# Minibinder interface with a PaaX-like Cas2-like domain

A phenylalanine on one of the target's strands stood out at this site, touched by both the binder's N-terminal loop and its third helix. The target was the transcriptional repressor PaaX-like central Cas2-like domain-containing protein from the Parcubacteria group, and the binder was an 85-residue minibinder. All structures and outcomes here were predicted, not measured.

Target sequence: MSVNILGLPSSTYSKNNISKRLYLNSFISNFKKDAPKNLLLMYDIPHARKKERDWFRRQLKNFDFIMIQKSVWVGPSPLPTDFLDYLKRINLQKEFKTFKLAKSYV

Starting binder: QSFVDEDLDPDDPALREALRIVLGVIEVRAALRRAGRKMTPQDVEDALADLERSYRSRPGLTPAFVDRLMALARRLTAELFPGAQ

Here is the predicted structure of the unmutated complex.
């Protein structure tokens, strides 16, 4: 599965306009309601990337993650592959880690 | 992406404390960045050692519980800061 946001080299796109409109776009949640929260996620996103951090937090909320303490969230798994691919493209992959929970967080 | 070797128990009180320790290390990194410094592996170890000393001085915590929470904290920190070894 691929998200064709900024990775499509095409002469039909205005690189400035399309890139600005597609940067940090919202991703669609495919999680079922009440899916078990079995994924713990921690991040350390520097202040210089505050715009990306705030967007990332909004995406976690959109995926039904809840924050259990500062920079620590729990939510359903797995994260969508198109979302993970996008995080690689914007260099956020190294700023967070996920851990499987033995049972759903309550 | 790296994982710890086994699934984490969200009801384990040692995990809760370990996550607080990881946040403490993150705050040390933030402070170093504000001072224009890069966090080194020694900085991570120093932060963990300081936090461990604090936990071991607390009344009501057994040495075995502190051993377990510190083992968890070290595993989580190694995943989050692999370049600071």
């Amino acid at each position: 599965m691929s998200v064709n946001i900024l990775g499509l080299p095409s002469s039909t796109y205005s690189k400035n306009n399309i890139s600005k409109r597609l940067y940090l776009n919202s991703f669609i949640s495919n999680f079922k309601k009440d899916a078990p929260k079995n994924l713990l996620l921690m991040y350390d996103i520097p202040h210089a990337r505050k715009k990306e951090r705030d967007w990332f937090r909004r995406q976690l909320k959109n995926f039904d993650f809840i924050m259990i303490q500062k920079s620590v969230w729990v939510g359903p798994s797995p994260l969508p592959t198109d979302f993970l691919d996008y995080l690689k493209r914007i260099n956020l992959q190294k700023e967070f880690k996920t851990f499987k929970l033995a049972k759903s967080y309550v | 992406q790296s994982f710890v070797d086994e699934d984490l128990d969200p009801d384990d009180p040692a995990l809760r404390e370990a996550l607080r320790i990881v946040l403490g290390v993150i705050e040390v990194r933030a402070a170093l960045r504000r001072a224009g410094r890069k966090m080194t592996p020694q900085d991570v170890e120093d932060a963990l050692a300081d936090l461990e000393r604090s936990y071991r001085s607390r009344p009501g915590l057994t040495p075995a519980f502190v051993d377990r929470l510190m083992a968890l904290a070290r595993r989580l920190t190694a995943e989050l800061f692999p370049g600071a070894q």

Each mutant was built on and compared with the template, meaning the best design so far. Target residues are marked as such, and all others belong to the binder.

## The loop and helices against the target's sheet

In P10L/L80M, the loop proline had rested on target L101 and K103, while the helix 3 leucine only grazed target M42 and K97. As a result of the pair, predicted affinity rose greatly, and this mutant became the template. L10 reached target I68, V74, L101 and Y105, and M80 settled against target M42, Y43 and K97. Both probably buried more hydrophobic surface, though their contributions were not separated.

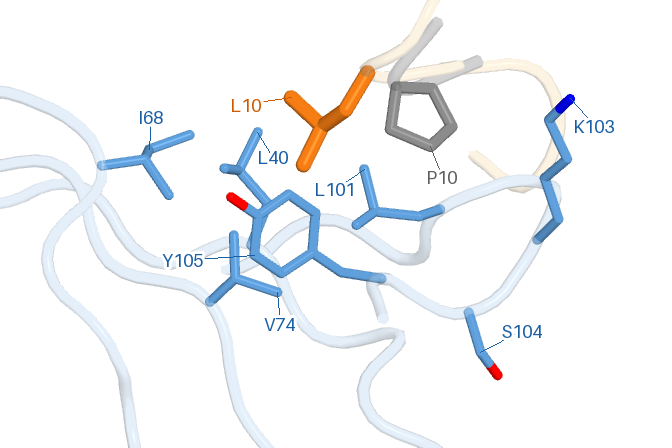
P10L, with the old side chain gray, the new one orange and target residues, including I68, V74, L101 and Y105, blue. Throughout, dashed lines are the polar contacts of just the one model drawn; the text goes by what most predictions agree on, which may be fewer bonds.

D11G/E27V replaced the acids that formed salt bridges with target K103 and K70, respectively. Frankly, the mutant looked like a large step backward in the predictions. No reliable pose emerged, suggesting that one or both charge pairs helped position the binder.

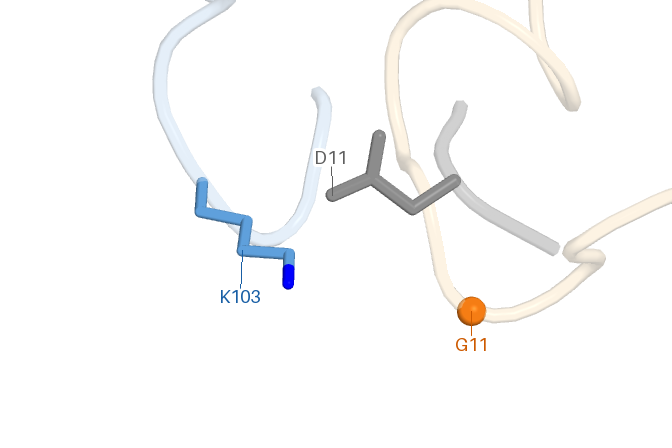
D11G beside target K103, with the mutant laid onto the template's pose.

L19Y/L76M/M80G altered helices 1 and 3. L19 had touched target V72 and hydrogen-bonded through its backbone to target Q69, L76 had covered target M42 and F99, and M80 had met target M42, Y43 and K97. The model suggested that these mutations severely hindered recognition. It could not place the binder with confidence. Tyrosine may have crowded the interface, and glycine may have left a cavity or loosened helix 3.

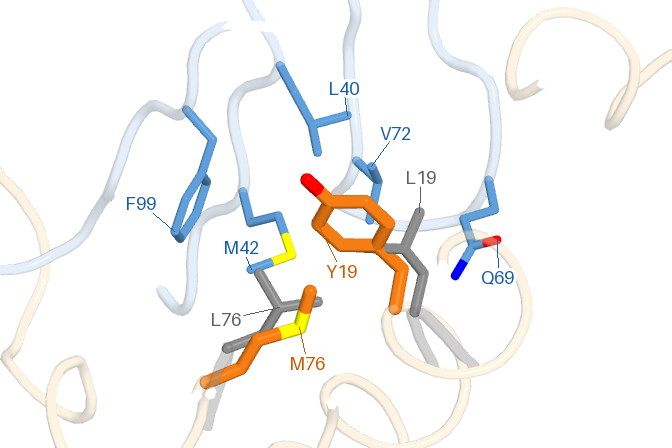
L19Y and L76M laid onto the template's pose, near target L40, M42, Q69, V72 and F99.

Before E6I/L23W/L76V, E6 paired with target K100, L23 lay against target K70, and L76 contacted target M42 and F99. The computed outcome for binding was a steep decline. W23 touched target K70 and S71, while I6 and V76 reached only target F99. The lost salt bridge and thinner packing were plausible causes, and L19 also came off target V72.

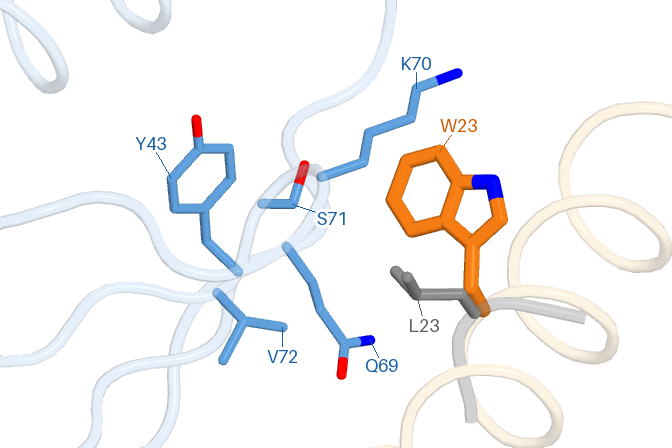
L23W among target Y43, Q69, K70, S71 and V72.

R20Y/I26D changed helix 1, where R20 brushed target Q69 and I26 leaned on target D44. With these mutations made, predicted binding went down sharply. Y20 remained peripheral, but D26 put a negative charge next to target D44, making repulsion the likeliest explanation.

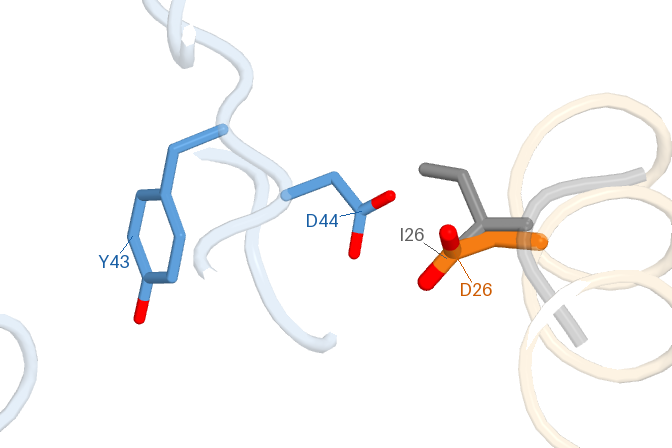
I26D beside target Y43 and D44.

## The N-terminal loop and the strand beside it

In L8F/L23Y, L8 had touched target F99 and shared a backbone hydrogen bond with target A102, and L23 had touched target K70. When the pair was applied, modelled binding went down. F8 kept its contacts and added target L101, and Y23 hydrogen-bonded to target K70. However, E27 and R33 lost their salt bridges to target K70 and D44, so the larger rings may have displaced useful neighbours.

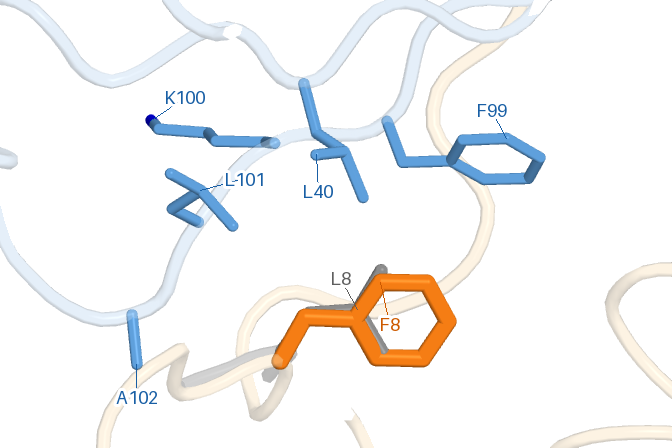
L8F near target L40, F99, K100, L101 and A102.

Q1V/D5W replaced residues in faint contact, Q1 with target T98 and D5 with target F99, K100 and L101. Predicted affinity was lost as a result. W5 lay on target F99 and V1 found no stable partner, while R33 let go of target D44 and P46. The new aromatic contact apparently did not repay the losses elsewhere.

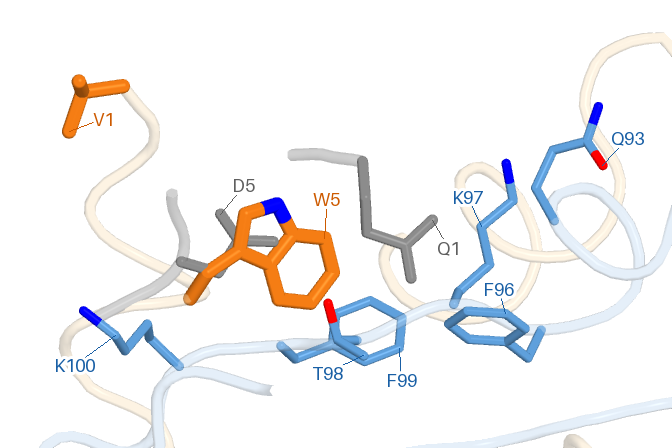
Q1V/D5W with target Q93 and the stretch from F96 to K100.

For F3W/I26N/F81N, F3 had nestled against target L39, F99 and K100, I26 had contacted target D44, and F81 had only skimmed that aspartate. In the model, this mutant looked like a step backward. N26 still touched target D44, but neither W3 nor N81 held a contact, and R33 lost its salt bridge. Losing the phenylalanine's packing at position 3 may have contributed.

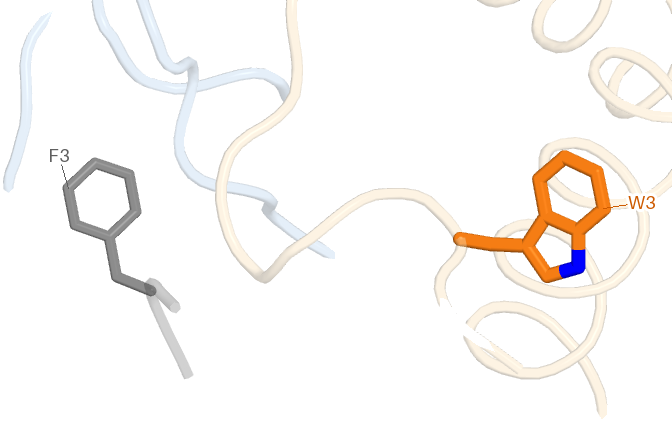
F3W, with the template laid onto the new pose and no target residue near enough to draw.

D7I replaced a loop aspartate that scarcely reached target A102. The model suggested that it strongly hindered recognition. I7 contacted target L101 and A102, and L8 gained a backbone hydrogen bond to target K100. Yet E6 stopped packing against that lysine, and R33 left target D44 and P46. A local hydrophobic gain seemed to cost contacts far away, although these hardly explained the size of the drop.

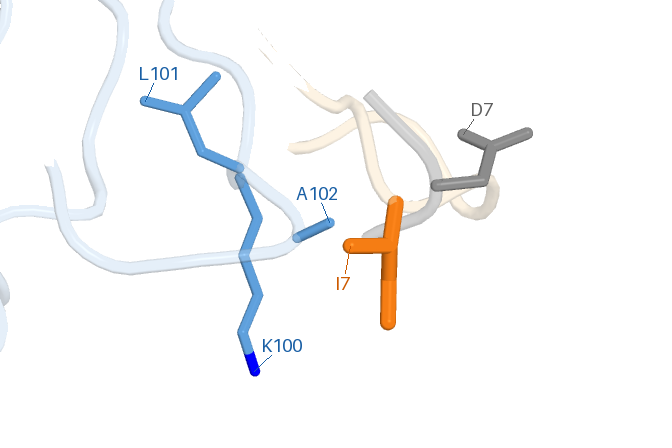
D7I beside target K100, L101 and A102.

## Helix 3 and the hydrophobic patch

T77A changed a residue with no lasting target contact. The predicted outcome for binding was essentially no change, and the template was kept. A77 made no contact either, and L19 took over from L76 against target M42. The threonine probably mattered little to the interface.

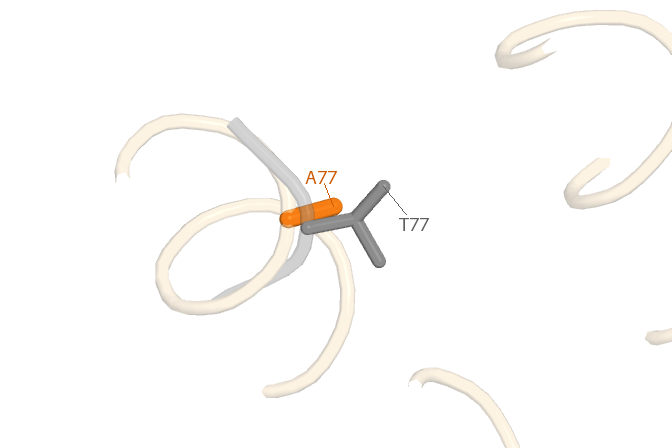
T77A, with no target residue close enough to show.

M80I exchanged the methionine lying against target M42, Y43 and K97. With this mutation alone, computed binding went down steeply. I80 kept target M42 and K97 but traded Y43 for F99, and E6, L19 and R33 each lost an interaction. The long, unbranched methionine presumably reached where isoleucine, like the original leucine, could not.

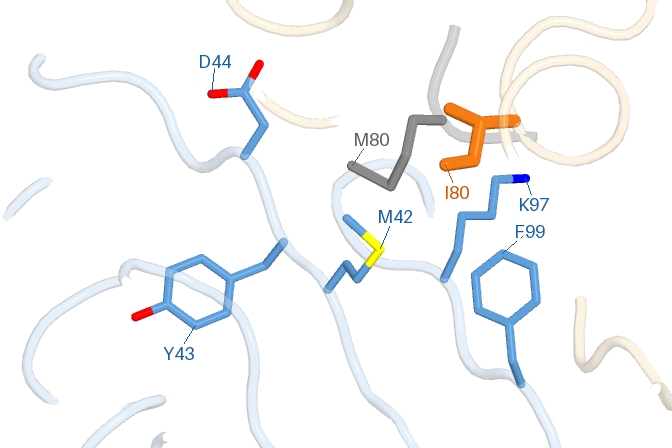
M80I among target M42, Y43, D44, K97 and F99.

In D11Y/R29Y/L76M, D11 and R29 had formed salt bridges with target K103 and D44, and L76 had spanned target M42 and F99. Once these mutations were applied, expected binding fell a long way. The binder shifted, leaving Y11 without a partner, Y29 on target K97 and M76 on target F99 alone. L8 also lost its hold on target F99 and A102. Removing the charge pairs probably let the binder slide.

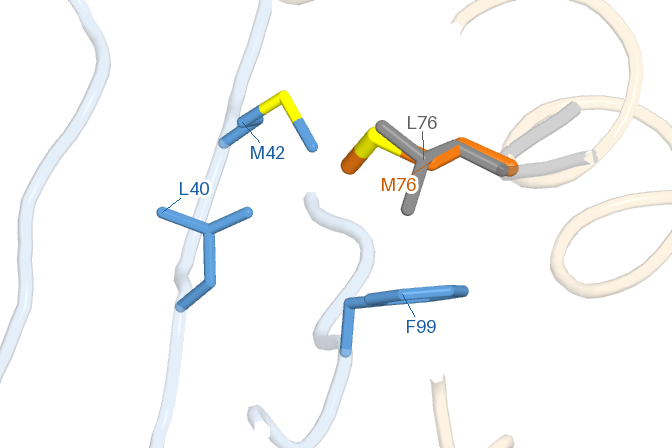
L76M near target L40, M42 and F99, with the template laid onto the new pose.

## From the N-terminus to helix 1

F3Y/D5P replaced the phenylalanine on target L39, F99 and K100 and the aspartate that lightly touched the same strand. Predicted affinity dropped as a result. Y3 made no consistent contact, P5 only grazed target K100, and R33 came away from target D44 and P46. Like tryptophan, tyrosine may have fitted poorly at position 3, or proline may have constrained the loop.

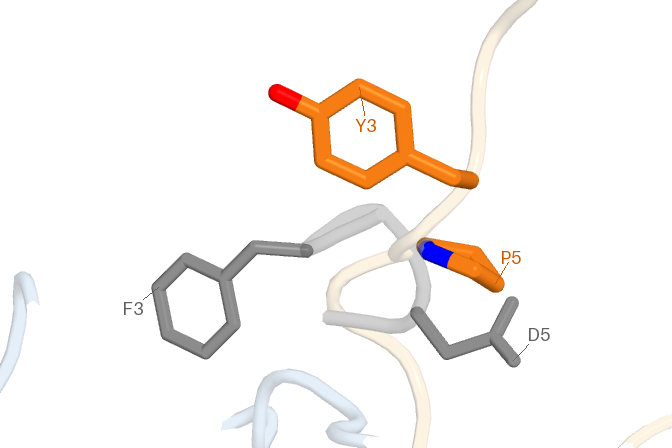
F3Y/D5P, with the template laid onto the new pose and no target residue within drawing range.

In E6H/L19P, E6 had paired with target K100, and L19 had engaged target Q69 and V72. The mutant looked like a major setback in the model. No dependable pose was found. Proline likely distorted helix 1, and the missing acid may have added to the cost.

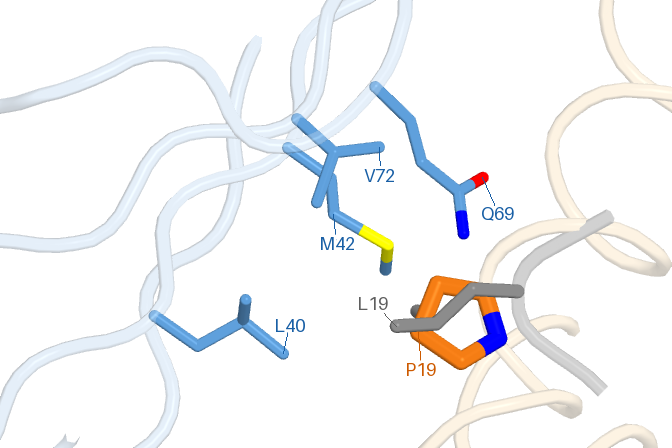
L19P with target L40, M42, Q69 and V72.

R16W replaced a helix 1 arginine in marginal contact with target I68, Q69 and Y105. The model suggested that it enhanced recognition, and this mutant became the template. W16 lay against target I68 and Q69, its broad ring probably covering nonpolar surface that arginine had left exposed. The loop also adjusted, with D7 replacing E6 against target K100 and L8 regaining a backbone hydrogen bond there.

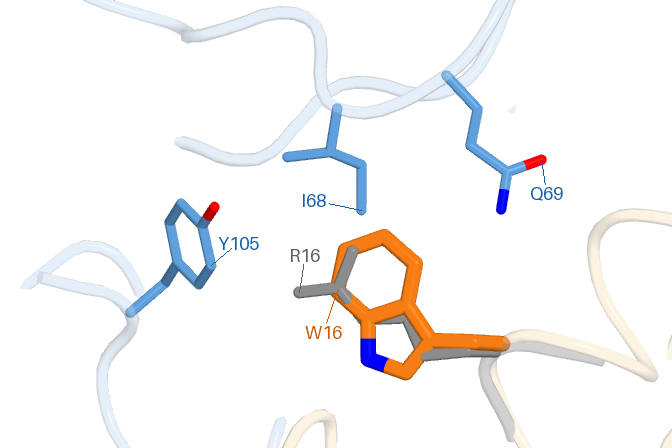
R16W beside target I68, Q69 and Y105.

R20T/L23Q/V28A was made on this template, where R20 grazed target Q69, L23 rested on it, and V28 had no regular target contact. The predicted outcome for binding was an improvement, and the mutations were kept. T20 hydrogen-bonded to target Q69, while Q23 lay along target Q69, K70 and S71 and hydrogen-bonded to the backbone of the latter two. D9 gained a salt bridge to target K103, although D7 and L8 released target K100. Modestly sized polar side chains probably suited this polar stretch, but no mutation was tested alone.

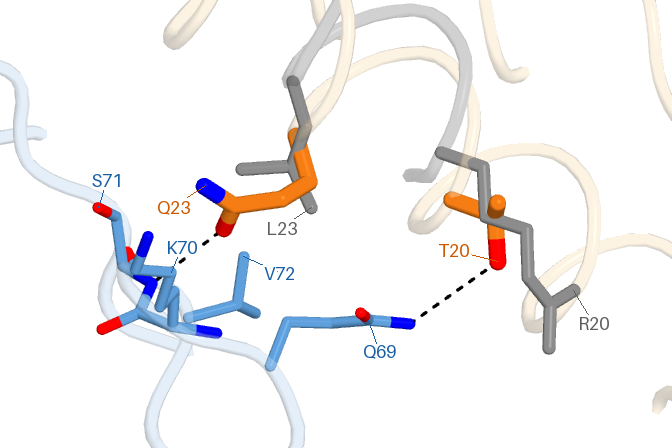
R20T and L23Q with target Q69, K70, S71 and V72.

## The whole interface

The best design carried P10L/R16W/R20T/L23Q/V28A/L80M. It was predicted to bind far better than the starting binder, with a confidently modelled interface.

Final binder: QSFVDEDLDLDDPALWEALTIVQGVIEARAALRRAGRKMTPQDVEDALADLERSYRSRPGLTPAFVDRLMALARRLTAEMFPGAQ

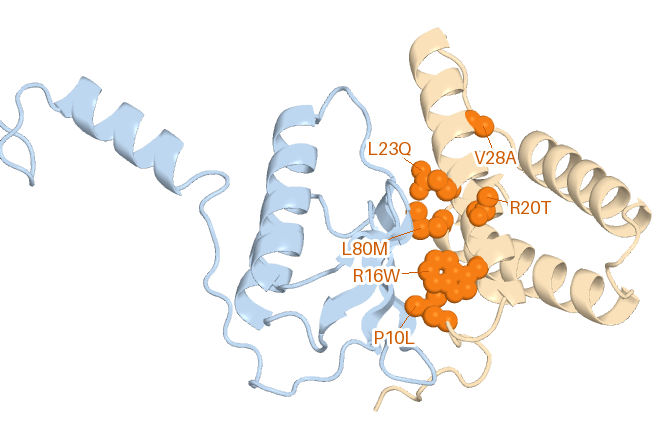
The final complex, with the target pale blue, the binder pale orange and side chains that differ from the start as orange spheres.

The predictions favored well-fitted hydrophobic side chains over the target's sheet: leucine at 10 against target V74, L101 and Y105, tryptophan at 16 against target I68, and methionine at 80 reaching target M42, Y43 and K97. Leucines at 8, 19 and 76 covered target L40, M42, V72 and F99. Of these choices, only W16 and M80 were supported by single mutations.

Around that core, the predictions favored polar partners. T20 and Q23 hydrogen-bonded to the target's Q69 to S71 stretch, and the loop backbone paired with target K100 and A102. Acids at 9, 11 and 27 faced target K103 and K70, and arginines at 29 and 33 faced target D44.

The predictions disfavored isoleucine at 7 or 80. On the weaker evidence of combined mutations, they also argued against removing salt bridges, placing an acid beside target D44, putting proline in helix 1 or glycine at 80, enlarging F3, and fitting aromatic rings at 8, 19 or 23.